# Side-chain replacements in a minibinder against a chalcone isomerase domain

The target was a chalcone isomerase domain-containing protein from Betaproteobacteria.

Target sequence: MRQFNPVKRPLATLLLACAALAAWAQPLEVEGVKLEATTQLGAAKLQLNGAGLRTKVFFKVYVAGLYMPQKAASAAQLLAQKGARRVTITMLRNVDAESFANALNDGLRDNHTEAQFAAMKPQIDALNTNLKAVGEAKKGDVIHFEFVPDVGTQVTVNGQARGSVIAGEDFFTSVLRIWLGDKPVDGNLKKALIGS

Starting binder: SEQEEAELLEVLEEVVLEFFLFMSSDPNQELVREIAEALLAGARAGGEAGFLAAMARQPPRYRRTVERVTRRAMRRYRARKQ

Backbone model:
């Protein structure tokens, strides 16, 4: 009977190479939070572009992950994308919803002109209503800020929608500027979300 | 109890974080940071008593904000224990 053992060394090399490629495709882990390499949102399969830690001086506040239709290596390339998009946030500490909303609103204000911010006021008010409906963001909560084509922007907590859907594809691009804009809430987080 | 003291310290750290978040637009960010450091140091060294002593030394404007954030955090803490 022919021994197929002579192929084992080349096969082991192939298996190690495949394992190395699979390791590159593995979920990213940040501060003990695992983020899948891809996720489904509506009809779209999104790619994890990057993930990182939000800090405030002494505090690790949350882990964020950015899911996009295509991976990209710059904020400009990411902000130019359309379609389904998601920022996933896993809370590392309890934060009151009003405090969380205030930080996001400061991020919107910092990254837009006064005219742009005023033009978005109805959508910002709706976003704030949705965030207040969250109540307290508890340690371990998974919060999604996501856009679904033909639906709009929504906020979910642990898979459950909070508040109303907010129309406007460009509004979600404005929401992304909180993390990816020229005055991001956390510069190190921005770098980590960009991935390179 | 030891567990209650640890839980309360975590709540006091939440207060300091929420103070930072609430004061993110204050024009004197250096002072905001110094106040937060004092509150945190007080809480870590002396628990609730150390925190309150540190808070009492702060300028009235910032003290009022800390008091409000503390009251909200304590309400959430008590709700979580029910």

All structures and binding outcomes here were predicted by computation, not measured.

## Glu14Ile/Phe20Arg

In helix 1 of the starting binder, Glu14 hydrogen-bonded to target Asn94, while Phe20 lay against target Lys56, Val57, Phe58 and Phe59. The double mutant was predicted to bind far worse. It had no reliable pose, and neither replacement could be blamed alone, although a charge probably suited the largely nonpolar patch poorly.

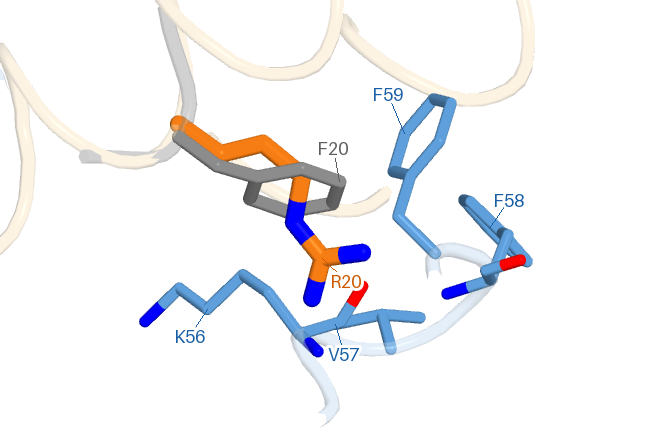
Phe20Arg, laid onto the starting pose, with the old side chain gray, the new one orange and target Lys56, Val57, Phe58 and Phe59 blue. Dashes in these pictures mark polar contacts in a single prediction; the discussion ignores those that don't recur across predictions.

## Leu17Phe

Binder Leu17, in helix 1, nestled among target Lys56, Phe59, Val61 and Arg93. The computed outcome was a binder likely looser than the current lead, still the starting design. The new contacts were uncertain, but a rigid ring may have been too large for this site.

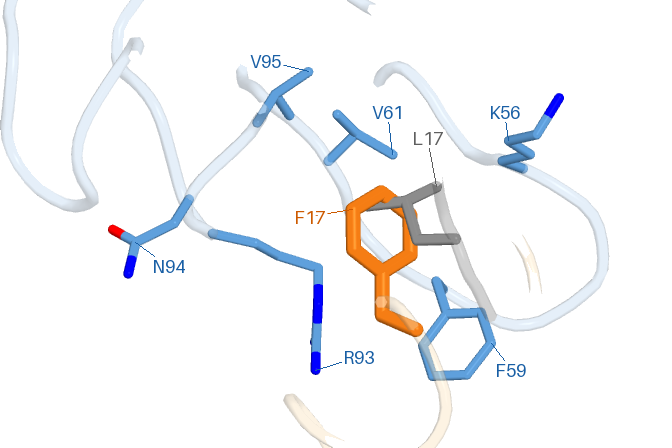
Leu17Phe amid target Lys56, Phe59, Val61 and Arg93.

## Glu13Phe

One turn earlier, binder Glu13 touched target Phe59 and formed a salt bridge with target Arg93. Predicted affinity for Glu13Phe was compromised. The mutant could not be placed with confidence; a plausible cost was the charge pair, which phenylalanine cannot form.

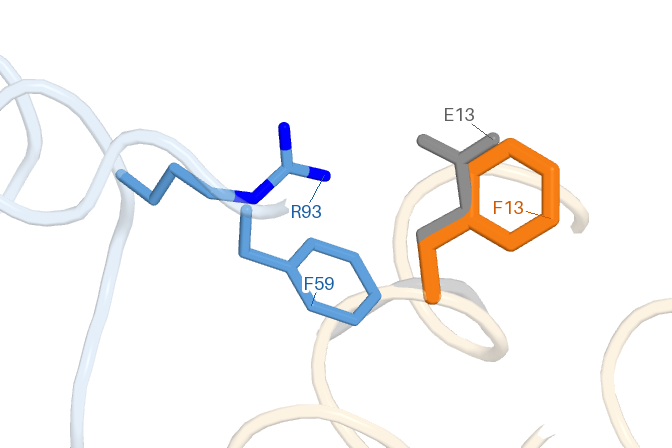
Glu13Phe beside target Phe59 and Arg93.

## Leu21Ala/Arg80Gln

Binder Leu21 in helix 1 rested on target Val95 and Ser99, and Arg80 in helix 4 paired with target Glu136. This variant was expected to bind much worse. No dependable pose emerged, so lost nonpolar bulk, lost charge or both could have been responsible.

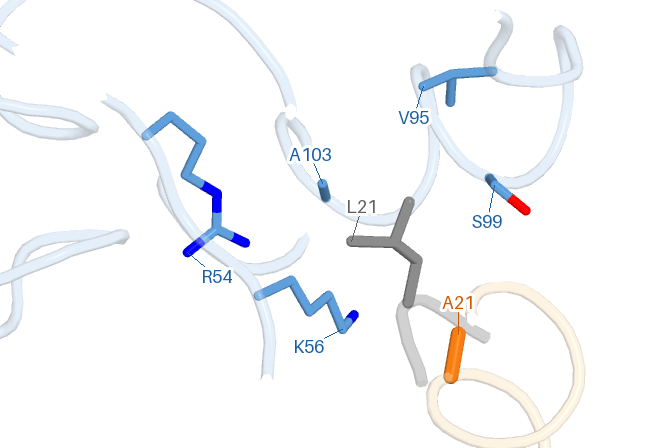
Leu21Ala near target Lys56, Val95, Ser99 and Ala103.

## Val16Trp

Val16, in binder helix 1, contacted target Phe59. Modelling indicated a looser binder than the current lead. With the pose unresolved, crowding by the large indole was only a conjecture. The starting design remained the lead.

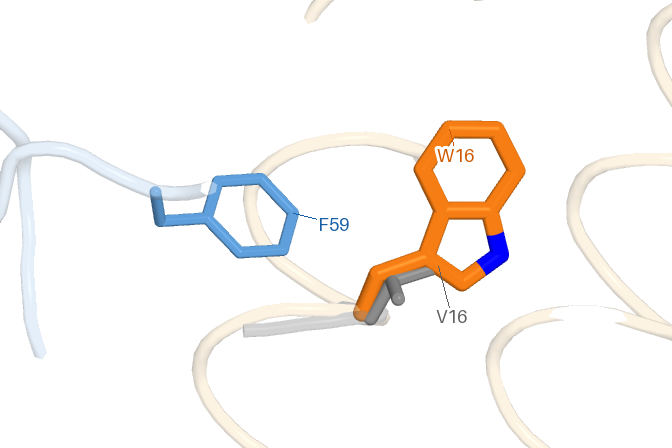
Val16Trp next to target Phe59.

## Glu18Asn/Ala73Arg

Binder Glu18 in helix 1 hydrogen-bonded to the backbone of target Asp96, whereas Ala73 in helix 4 made no lasting contact. Predicted affinity for the pair was greatly improved, and this mutant became the current lead.

Asn18 hydrogen-bonded to the target backbone at Asn94 and Asp96, and also to target Ser99. Arg73 formed salt bridges with target Asp96 and Glu136. An amide, which both donates and accepts hydrogen bonds, probably suited this loop, while removing an acid and adding a base complemented its negative charge. The two contributions were not separated.

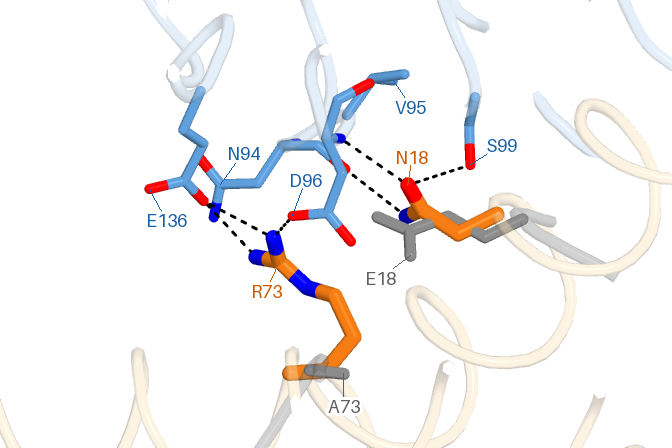
Glu18Asn/Ala73Arg with target Asn94, Asp96, Ser99 and Glu136.

## Asn18Gln

The lead's Asn18 linked target Ser99 with the backbone of target Asn94 and Asp96. The glutamine variant was predicted to bind worse and was set aside. Gln18 kept hydrogen bonds to Asp96 and Ser99 but lost the one to Asn94, suggesting that an extra methylene carried the amide out of register.

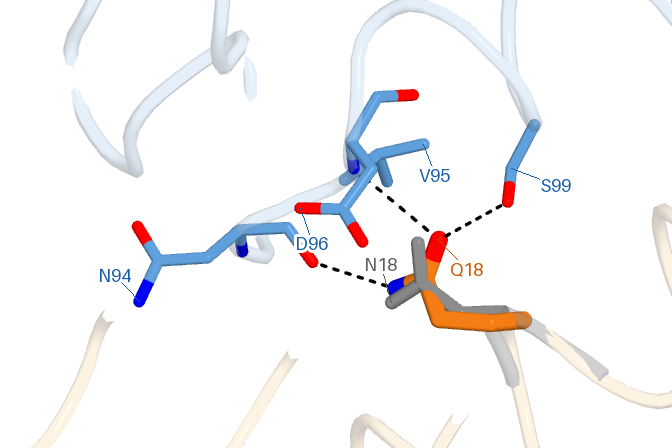
Asn18Gln against target Asn94, Val95, Asp96 and Ser99.

## Phe22Thr

Phe22, in binder helix 1, leaned on target Glu98 and hydrogen-bonded through its backbone to target Asn102. The mutant was computed to be on par with the current lead, which was retained. Thr22 preserved the backbone bond and added a hydrogen bond to target Ser99, perhaps offsetting the loss of ring packing and of the salt bridge from binder Arg76 to target Glu136.

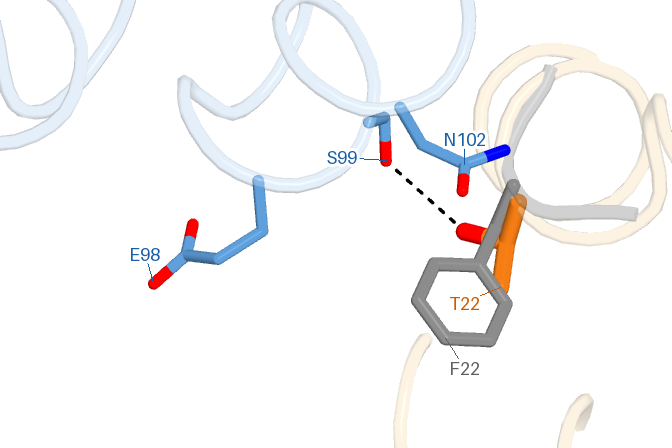
Phe22Thr alongside target Glu98, Ser99 and Asn102.

## Phe20Leu

In the current lead, Phe20 touched target Lys56 and Val57. Modelled affinity for Phe20Leu was improved, and the replacement was carried forward. Leu20 held both contacts and also reached target Phe59. Its smaller, branched side chain apparently fitted this surface better than a flat ring.

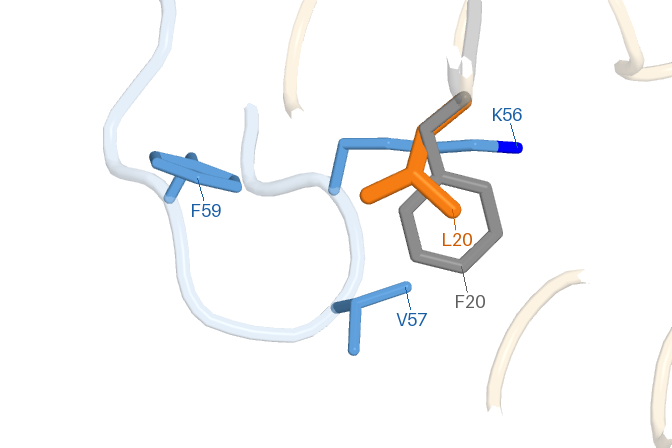
Phe20Leu with target Lys56, Val57 and Phe59.

## Asn18Thr/Phe22Tyr

Binder Asn18 hydrogen-bonded to target Asn94, Asp96 and Ser99, and Phe22 lay against target Glu98 and Asn102. The variant was expected to bind worse, so the lead stood.

Thr18 only grazed the target, while Tyr22 gained a hydrogen bond to Glu98. Binder Leu21 also lost contact with target Val95. The missing Asn18 network seemed the likeliest cause, although neither replacement was examined alone.

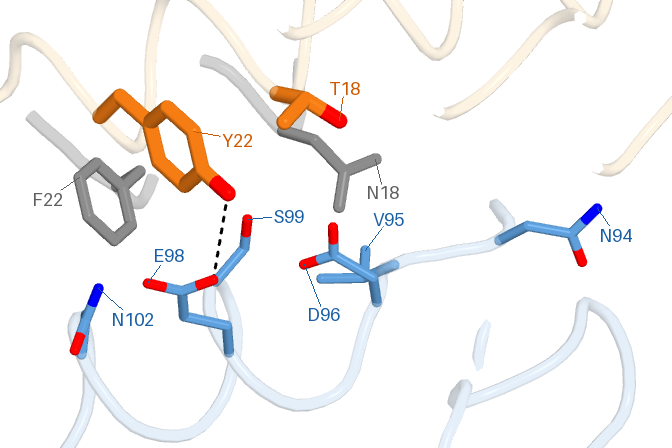
Asn18Thr/Phe22Tyr near target Asn94, Asp96, Glu98, Ser99 and Asn102.

## Leu20Tyr/Ser24Gln

Binder Leu20 contacted target Lys56, Val57 and Phe59, and Ser24, in the loop after helix 1, hydrogen-bonded to target Asp106. The prediction was a binder far looser than the current lead, and neither replacement was kept.

Tyr20 missed Phe59, as phenylalanine had in the preceding lead. Gln24 left Asp106 to hydrogen-bond with target Arg54 and touch target Ala103. Added bulk at either site may have disturbed the seating of the helix.

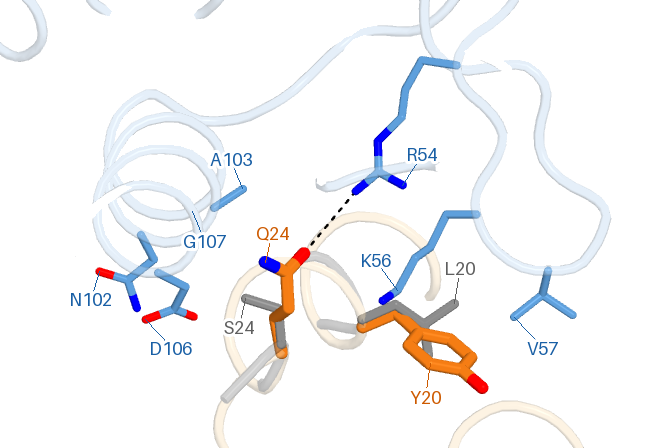
Leu20Tyr/Ser24Gln with target Arg54, Lys56, Val57, Ala103 and Asp106.

## Ser25Gly/Arg73Lys

Binder loop residue Ser25 engaged target Asp106 through both backbone and side chain, while Arg73 bridged target Asp96 and Glu136. Predicted affinity was essentially unaltered, and the lead did not change.

Gly25 retained the backbone hydrogen bond and Lys73 both salt bridges, suggesting that main chain and charge mattered most at these respective positions. Binder Ser24 lost its hydrogen bond to Asp106 without evident net cost.

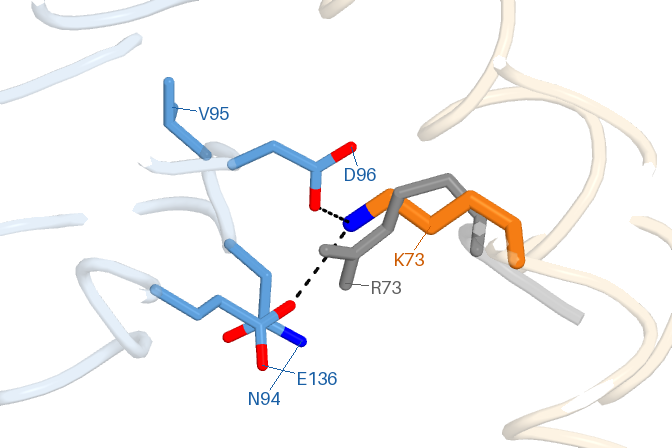
Arg73Lys facing target Asp96 and Glu136.

## Leu40Phe

Leu40, in binder helix 2, rested against target Phe58 and Phe59. The variant was modelled as binding about equally well and was not adopted. Phe40 met the same rings, though binder Glu37 lost contact with Phe58. The site appeared to accept either hydrophobic side chain.

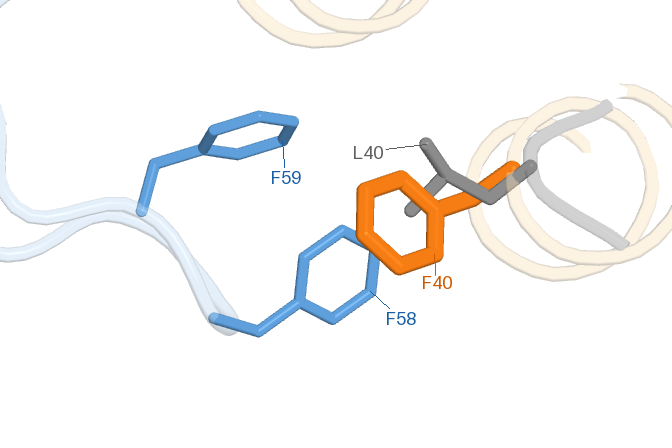
Leu40Phe beside target Phe58 and Phe59.

## Ser24Arg

The lead's Ser24 hydrogen-bonded to target Asp106. The computed result was a binder likely looser than the current lead, so serine stayed. Arg24 gained a salt bridge to target Asp110 but came close to the positive charge of target Arg54. Repulsion or bulk probably outweighed the new pairing.

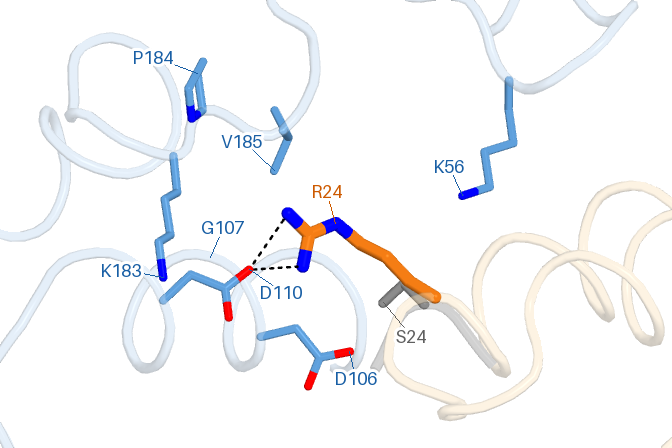
Ser24Arg among target Lys56, Asp106, Gly107 and Asp110.

## Glu37Ala

Glu37, in binder helix 2, lay against target Phe58. Expected affinity for Glu37Ala was little changed, and glutamate was retained. Ala37 scarcely reached the ring, which implied that this contact contributed little.

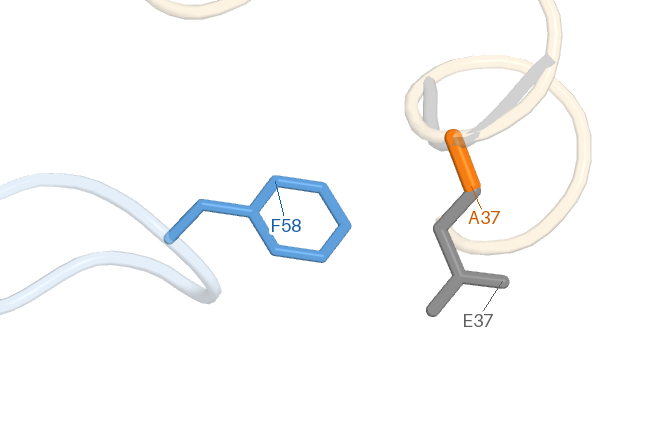
Glu37Ala opposite target Phe58.

## Phe22Leu

Binder Phe22 touched target Glu98 and Asn102, with a backbone hydrogen bond to the latter. The leucine variant was predicted to bind better and became the current lead.

Leu22 kept those contacts and added packing against target Ser99. Binder Arg68 gained a salt bridge to target Glu98, while binder Arg80 lost its own to target Glu136. Leucine may have followed the target helix more closely than an aromatic ring while covering more of it than threonine.

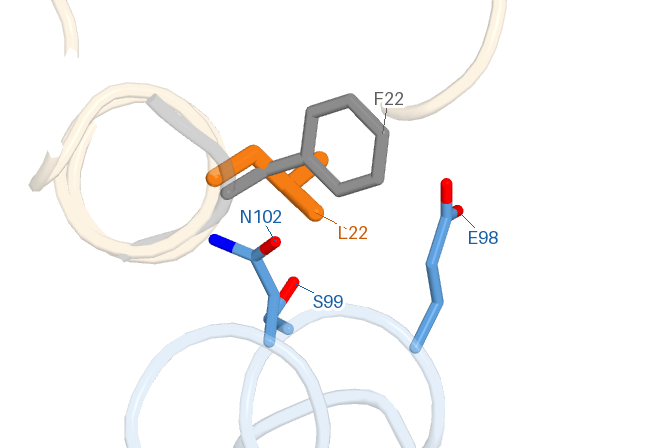
Phe22Leu against target Glu98, Ser99 and Asn102.

## What the predictions favored

The best design carried Glu18Asn/Phe20Leu/Phe22Leu/Ala73Arg and was predicted to bind far better than the start.

Final binder: SEQEEAELLEVLEEVVLNFLLLMSSDPNQELVREIAEALLAGARAGGEAGFLAAMARQPPRYRRTVERVTRRRMRRYRARKQ

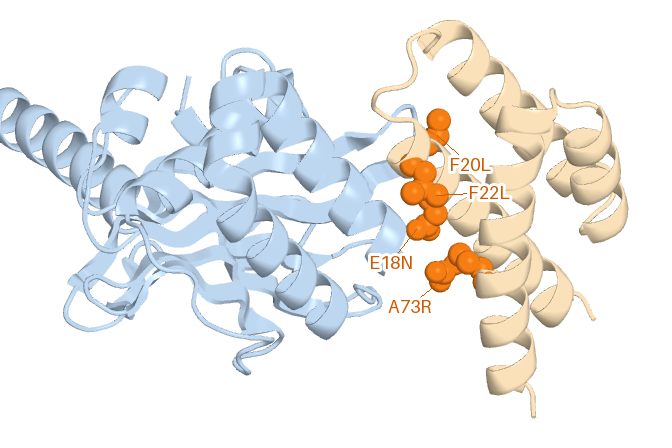
The final complex, with the target pale blue, the binder pale orange and the side chains that differ from the start as orange spheres.

Binder helix 1 carried most of the interface. The predictions favored medium-sized aliphatic side chains there: Val16, Leu17 and Leu20 around target Phe59, and Leu21 and Leu22 around target Ser99. Among its polar residues, they favored Glu13 opposite target Arg93 and the short amide of Asn18 against the target backbone at Asn94 and Asp96.

On helix 4, they favored positive charge facing target Asp96, Glu98 and Glu136, supplied by binder Arg68, Arg72, Arg73 and Arg76, with lysine apparently adequate at 73. Small residues at binder positions 24 and 25 suited target Asp106, while positions 37 and 40 tolerated the replacements tried.

The predictions disfavored aromatic rings at binder positions 13, 16 and 17, a longer amide at 18, and arginine at 24. They also argued against threonine at 18, arginine or tyrosine at 20, alanine at 21 and glutamine at 24, though less firmly, because each appeared only in a double mutant.